Refining a minibinder against a mycobacterial-order Mov34/MPN/PAD-1 protein

We begin with a 65-residue minibinder that lays two helices against a Mov34/MPN/PAD-1 family protein from Mycobacteriales, or possibly one domain of that protein. Every structure and every verdict on binding here comes from computation, and none from experiment.

The target sequence: MNFSPSVIITDEAMDIMLTAGLAELPYETGGILAGFRTEDQVVVTRAAVVPDADSSRREYQLHKRSATEELARLKIGTSAVVGFVGDWHTHPADVPPSSIDVTSLEFVARSAGDLVALVVLPFHQGEPRPVHVRVGRQLGSARLNRRARVTIHHAPLTITSVKAEDLERSAESALKSKETPAT

The starting binder: MLMTSDEFLERMLDAVAADMLKTKPAEKARELGLKLIKVFAPKDKREEFEKILDKLIEKYQKANQ

In silico complex, binder last:
Amino acid sequence: MNFSPSVIITDEAMDIMLTAGLAELPYETGGILAGFRTEDQVVVTRAAVVPDADSSRREYQLHKRSATEELARLKIGTSAVVGFVGDWHTHPADVPPSSIDVTSLEFVARSAGDLVALVVLPFHQGEPRPVHVRVGRQLGSARLNRRARVTIHHAPLTITSVKAEDLERSAESALKSKETPAT
Amino acid sequence: MLMTSDEFLERMLDAVAADMLKTKPAEKARELGLKLIKVFAPKDKREEFEKILDKLIEKYQKANQ
Repeated sequence: MNFSPSVIITDEAMDIMLTAGLAELPYETGGILAGFRTEDQVVVTRAAVVPDADSSRREYQLHKRSATEELARLKIGTSAVVGFVGDWHTHPADVPPSSIDVTSLEFVARSAGDLVALVVLPFHQGEPRPVHVRVGRQLGSARLNRRARVTIHHAPLTITSVKAEDLERSAESALKSKETPAT
Repeated sequence: MLMTSDEFLERMLDAVAADMLKTKPAEKARELGLKLIKVFAPKDKREEFEKILDKLIEKYQKANQ
């Protein structure tokens, strides 16, 4: 017991995902999530759309090369603390993540070797519905075990109006501290 | 990430107090600190972190005088 992850998302990141999701209905869209982590929290400060190159599909697929290119663009002019923390996509109907979505999250967690979030934004008749959030946690080292164990967790979502820059600056300063604060 | 969420939050609050009090009133630093506590702290620890924030603000107010 003892591992109870949570996900924090900025208003800024949510607006990007919702705006893109609405614009693409009835097709799915998605992309990457960027930010930072604590031991049990995934903090999403920014989101980006990564268009699916296969226009013949109705199901969104995140291509690794496109995701890597978009991450590089997203990091330009941001704090060094900002890195890849997960991915997102939409559902044009009010349905939870599929078994395929969960399998994809396991792969992403294993590839990252760290906590990653999956954020699924469902719609119903063009209206946003409650967001589904999952966290993948890779246990142990994946370097010597290509099938390293991954656990999947439901996680509560907090949406914050704290600006991405403020979160990122505060986090960067916390990581660069030369002294442990007195508790 | 090796740092616990509690340690991380405390360091963020220290950075907020140290940096913001150079140019902003204590009320603005406390406003941001409280928002960070609401985001990062478990509900049963919020009061504890609010006390830590107030001590940090007092510390840096003295350092700036």

In the binder's opening loop, M3 makes a backbone-to-backbone hydrogen bond with target E39. On helix 1, F8 nestles among target F36, T38, A171, A174 and L175. Binder R11 leans on target A174 and hydrogen bonds to its backbone, while binder M12 covers target S170 and A171. On helix 2, K35 lies against target V162, and V39 against target I8 and T160. Binder F40 meets target I8, V43 and L167, with a backbone hydrogen bond to target Q41.

Each variant is built on the best design so far, which we call the reference, and is compared with it. Replacements always refer to the binder.

1. R11I+V39I, one replacement in each helix, is predicted to impair binding. The variant has no reliable placement on the target, so its new contacts are unknown. Isoleucine cannot reproduce the arginine side chain's hydrogen bonding near target A174, and at position 39 it adds bulk beside target I8 and T160. Either could be responsible, and we keep the starting design.

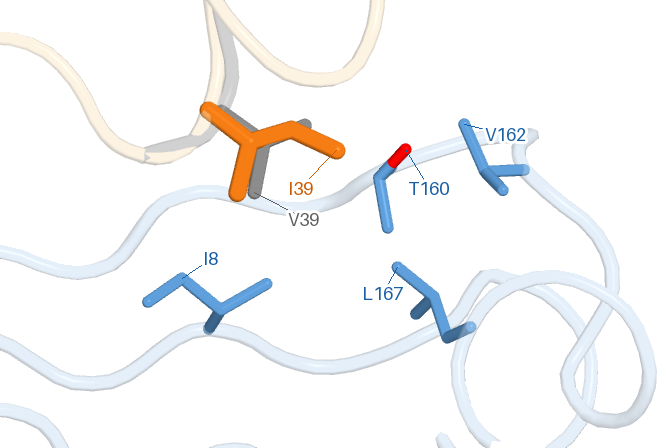
V39I is shown with target I8, T160, V162 and L167, with the old side chain in gray, the new one in orange and target residues in blue. These views use one predicted model apiece and draw its polar contacts as dashes; the text goes by what most predictions agree on, which may be fewer bonds.

2. E10H, in helix 1, leaves predicted binding about the same. Neither the glutamate nor the histidine holds a consistent contact with the target, which probably explains why removing the negative charge matters so little. The reference stays as it is.

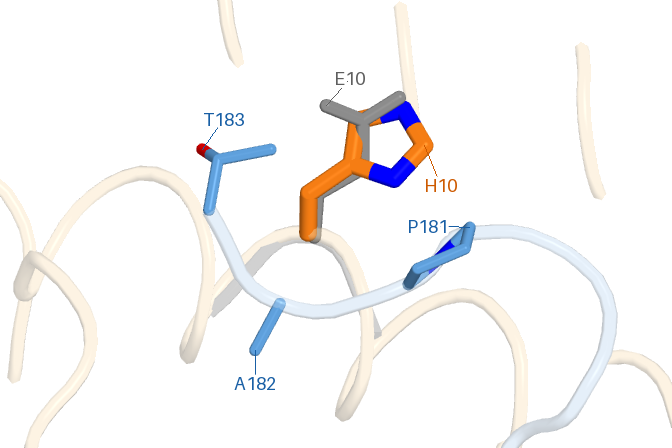
E10H is shown with target P181, A182 and T183.

3. E10V, at the same position, is predicted to be tolerated, with no real gain. Valine also finds no lasting partner on the target. Acidic, aromatic and small hydrophobic side chains now give much the same result, suggesting that this position lies outside the working interface. We retain E10.

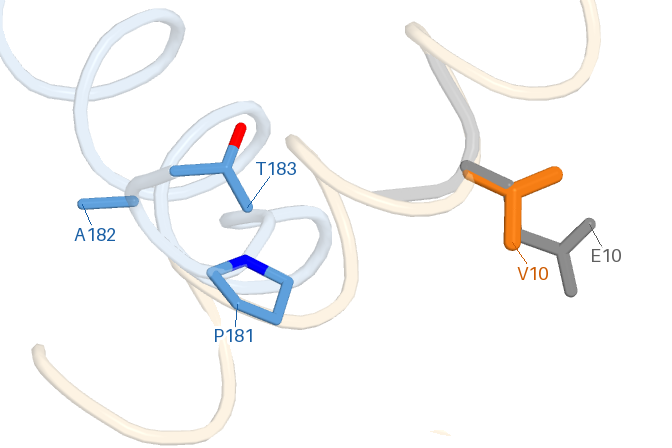
E10V is shown with target P181, A182 and T183.

4. With S5E, early in helix 1, predicted binding is weaker. The serine only grazes target T38, D40 and Q41, and with glutamate the binder no longer docks convincingly. This target loop already carries the acidic E39 and D40, so a longer, negatively charged side chain may be repelled or crowded. The serine stays.

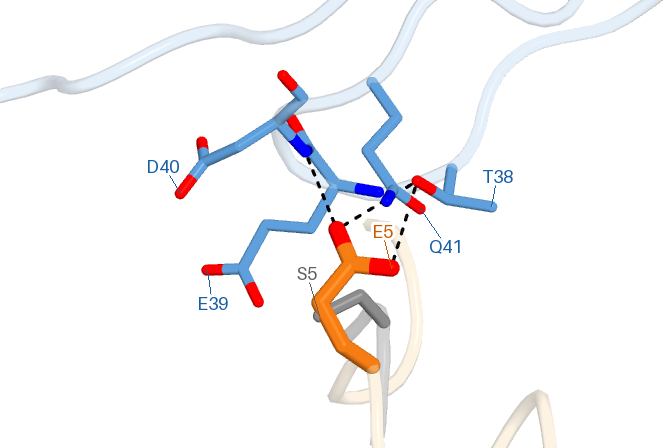
S5E is shown with target T38, E39, D40 and Q41.

5. M1L+R11F, in the opening loop and helix 1, gives a poorer predicted binder. Its position on the target is uncertain. M1 has no regular partner in the reference, whereas R11 offers target A174 a hydrogen bond that a phenylalanine ring cannot supply. That makes the arginine's loss a plausible cause, but the two changes come together and we cannot separate them. Neither is kept.

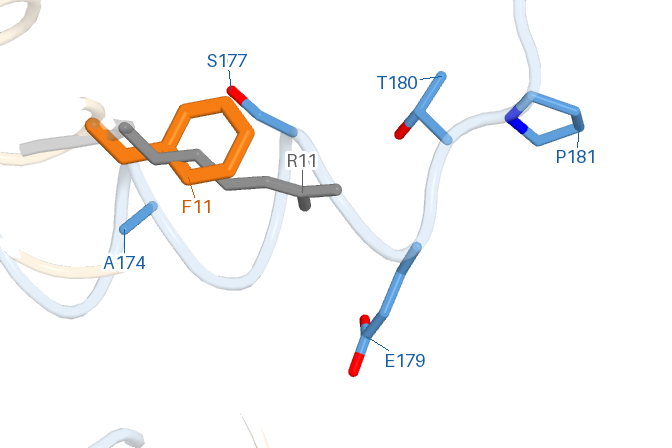
R11F is shown with target A174, S177, E179, T180 and P181.

6. M12K, in helix 1, is predicted to be severely damaging. Methionine lies over S170 and A171 on the target's helix, and the lysine variant yields no trustworthy arrangement of the complex. The two side chains have similar reach, so the likely problem is a charge on a patch better suited to nonpolar cover. M12 remains.

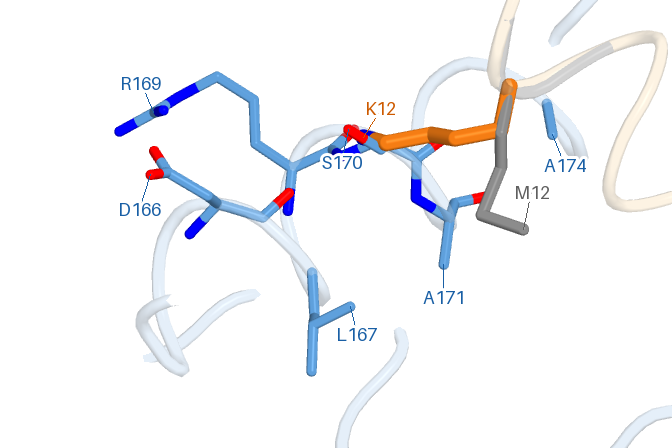
M12K is shown with target D166, L167, R169, S170, A171 and A174, with the variant laid onto the earlier design's pose.

7. F40W, in helix 2, is predicted to weaken binding sharply. Phenylalanine fits against the hydrophobic group of target I8, V43 and L167 while its backbone bonds to target Q41. With tryptophan, the binder finds no dependable seat. The larger double ring probably exceeds the available room, and we discard it.

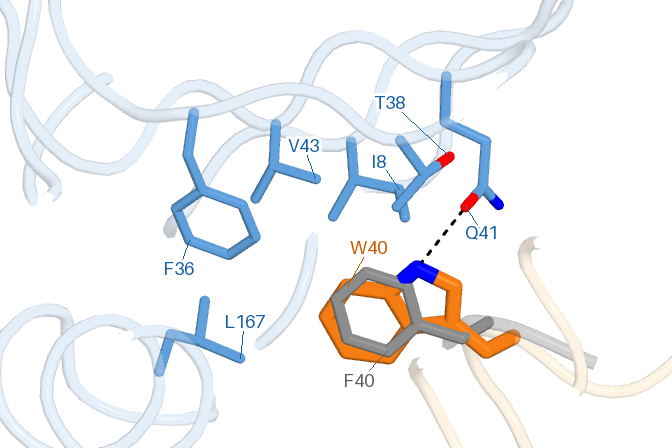
F40W is shown with target I8, F36, T38, Q41, V43 and L167.

8. V39A, also in helix 2, is predicted to improve binding greatly. Valine presses against target I8 and T160, whereas alanine only brushes target I8, T158 and T160. So less contact at this position goes with a better result. One reading is that the branched valine props the helix away from these strand residues and alanine lets it settle. Alanine also generally favors a helix more than valine does. This variant becomes the reference.

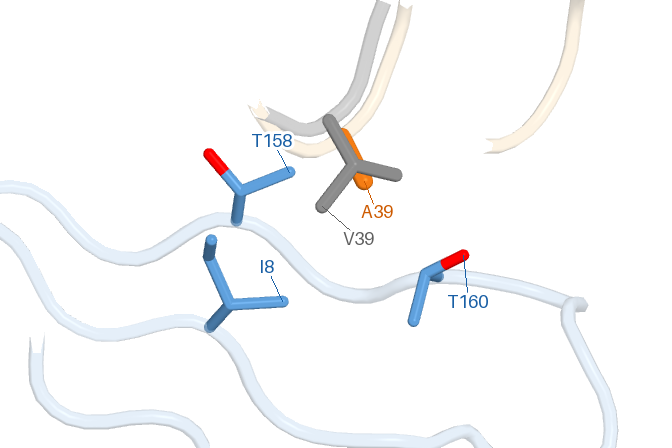
V39A is shown with target I8, T158 and T160.

9. For F40I, predicted binding is essentially unchanged. Isoleucine keeps the contact with target I8 and the backbone bond to target Q41, but gives up target V43 and L167. Elsewhere, binder S5 gains hydrogen bonding to target D40 and binder A15 meets target S173, while binder L32 and K35 leave target V162. These gains and losses may cancel out. An aromatic ring appears dispensable here, though the reference keeps F40.

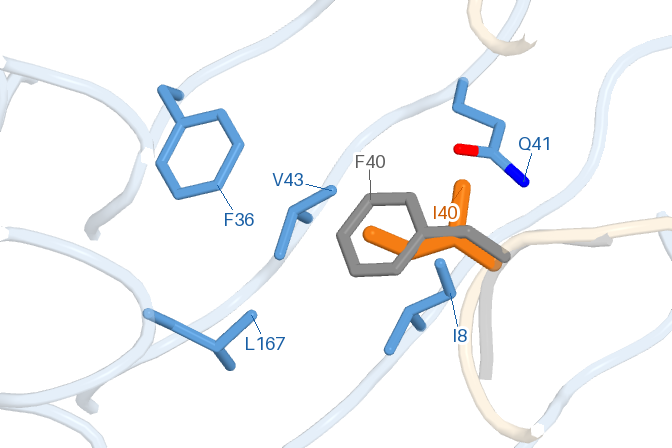
F40I is shown with target I8, F36, Q41, V43 and L167.

10. K35Y, in helix 2, makes a much poorer predicted binder. Tyrosine lies against target V162 just as lysine does, so the contacts do not explain the drop. A broad, rigid ring may fit less easily than a flexible chain, but that is conjecture. We keep the lysine.

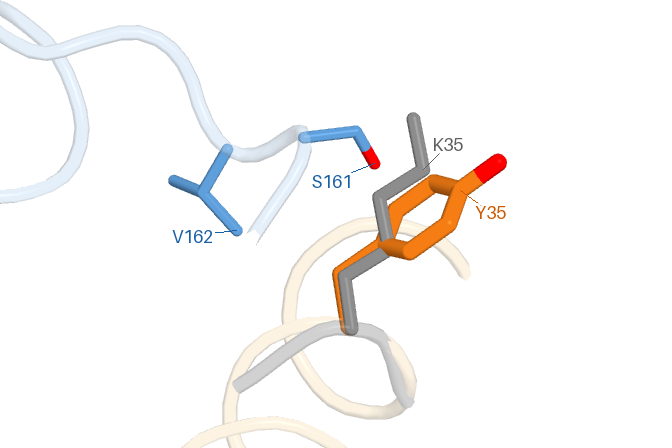
K35Y is shown with target S161 and V162.

11. T4E+L32Q, in the opening loop and helix 2, is predicted to be tolerated, without an advantage. Position 4 skims target E39 as either threonine or glutamate. At position 32, leucine's hydrophobic contact with target V162 gives way to glutamine's light touch on target V162 and D166. Meanwhile, binder L2 comes to rest against target R37 and T38, which may compensate. The pair is not carried forward.

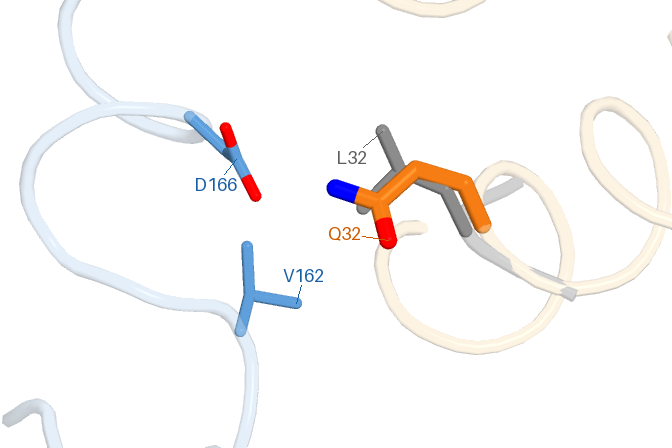
L32Q is shown with target V162 and D166.

12. T4H, in the opening loop, makes little difference to predicted binding. Where threonine is only just within reach of target E39, histidine lies against target D40 and hydrogen bonds to it. Binder S5 gains hydrogen bonding to that aspartate too. Why is there no benefit? Perhaps such bonds merely replace those the polar groups would make with water. The reference is unchanged.

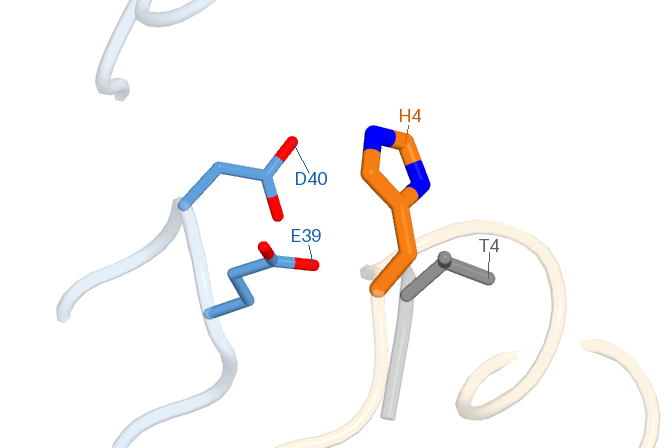
T4H is shown with target E39 and D40.

13. S5F+F8L, both in helix 1, is predicted to weaken binding. The serine rests against target Q41 in this reference, but the bulkier phenylalanine makes only glancing contact with target T38 and Q41. Leucine at position 8 holds on to target F36 and T38 while losing target A171, A174 and L175. Binder F40 picks up target F36, evidently without making up the difference. This variant alone cannot tell us which replacement is at fault, and we set it aside.

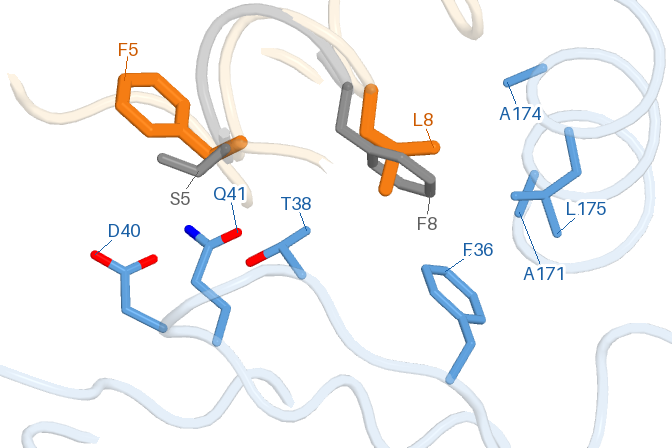
F8L and S5F are shown with target F36, T38, D40, Q41, A171, A174 and L175.

14. With L2K+F8L, in the opening loop and helix 1, predicted binding is stronger. L2 has only a faint contact with target K178, whereas lysine lies along target T38 and E39 and forms a salt bridge with target D114. L8 again covers just target F36 and T38, and binder S5 gains target T38. A positive charge suits these acidic loops and is a plausible source of the gain, though neither replacement is tested alone. Since F8L appears in both this variant and the previous one, suspicion for that earlier loss shifts toward S5F. We adopt both replacements in the new reference.

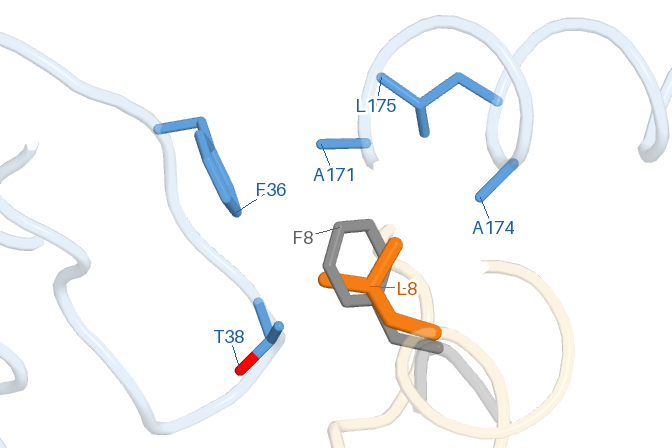
F8L is shown with target F36, T38, A171, A174 and L175.

15. A39V, restoring the original residue in helix 2, is predicted to impair binding severely. Valine regains the closer contact with target I8 and T160. At the same time, binder S5 loses target Q41, and binder L32 and L36 lose target V162. This supports the idea that extra bulk here keeps other parts of the binder from seating. Alanine stays.

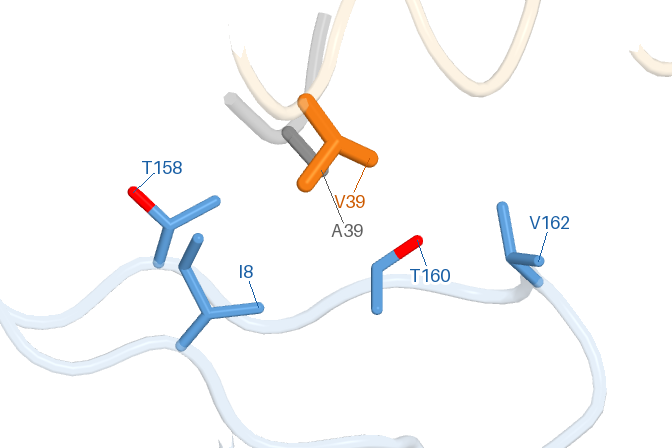
A39V is shown with target I8, T158, T160 and V162.

16. F40M, in helix 2, is predicted to be advantageous. Methionine preserves the contact with target I8 and the backbone bond to target Q41, while releasing target V43 and L167. Binder L36 now reaches target L167 and binder A39 settles against target T160, although binder L32 and K35 lose target V162. Isoleucine is also smaller than phenylalanine and brings no gain, so size alone is unlikely to be the answer. Methionine's flexible, unbranched chain may be what lets its neighbors close in. We carry it forward.

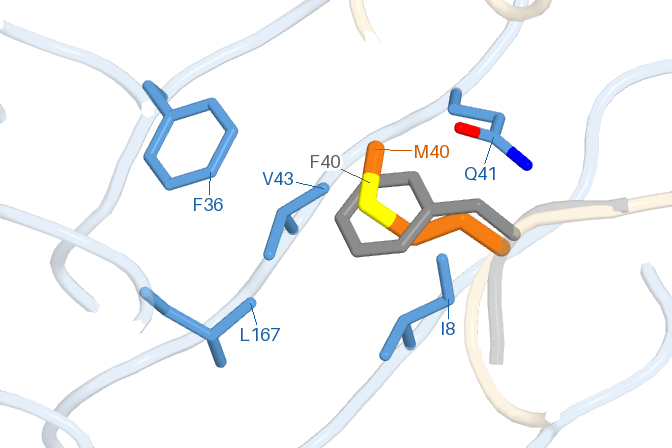
F40M is shown with target I8, F36, Q41, V43 and L167.

The best design overall is therefore L2K+F8L+V39A+F40M. It is a far better predicted binder than the start, and its interface is modelled with confidence.

The final binder: MKMTSDELLERMLDAVAADMLKTKPAEKARELGLKLIKAMAPKDKREEFEKILDKLIEKYQKANQ

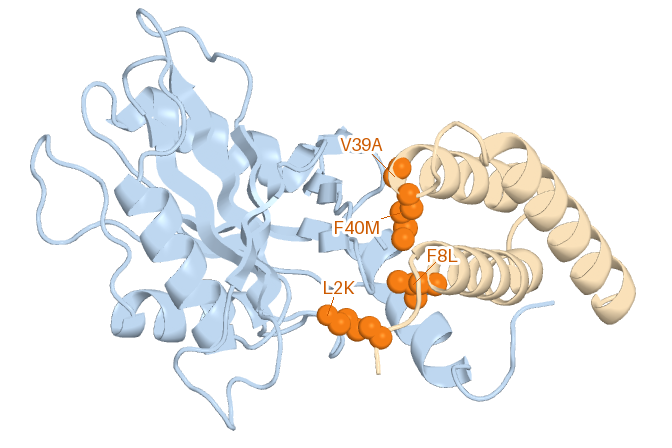
The whole final complex is shown with the target in pale blue, the binder in pale orange and the side chains that differ from the start as orange spheres.

So what does this target want? In the binder's opening loop, the predictions favor a design with lysine at position 2, bridging to target D114, and backbone hydrogen bonds from M1 to target K178 and from M3 to target E39. On helix 1, they favor a small serine at position 5 against target T38 and Q41, and nonpolar methionine at position 12 over target S170 and A171. Leucine at position 8, alongside K2, suffices for target F36 and T38. R11, lying against target A174 and K178, is worth retaining, although it is only ever replaced as part of a pair.

On helix 2, the predictions favor hydrophobic side chains that leave room for one another: L36 against target V162 and L167, a tiny alanine at position 39 against target T160, and a flexible methionine at position 40 against target I8. They argue against valine at binder position 39, tryptophan at 40, tyrosine at 35, lysine at 12, and glutamate or probably phenylalanine at 5. The replacements tried at positions 4 and 10 offer no predicted gain, even when they add hydrogen bonds.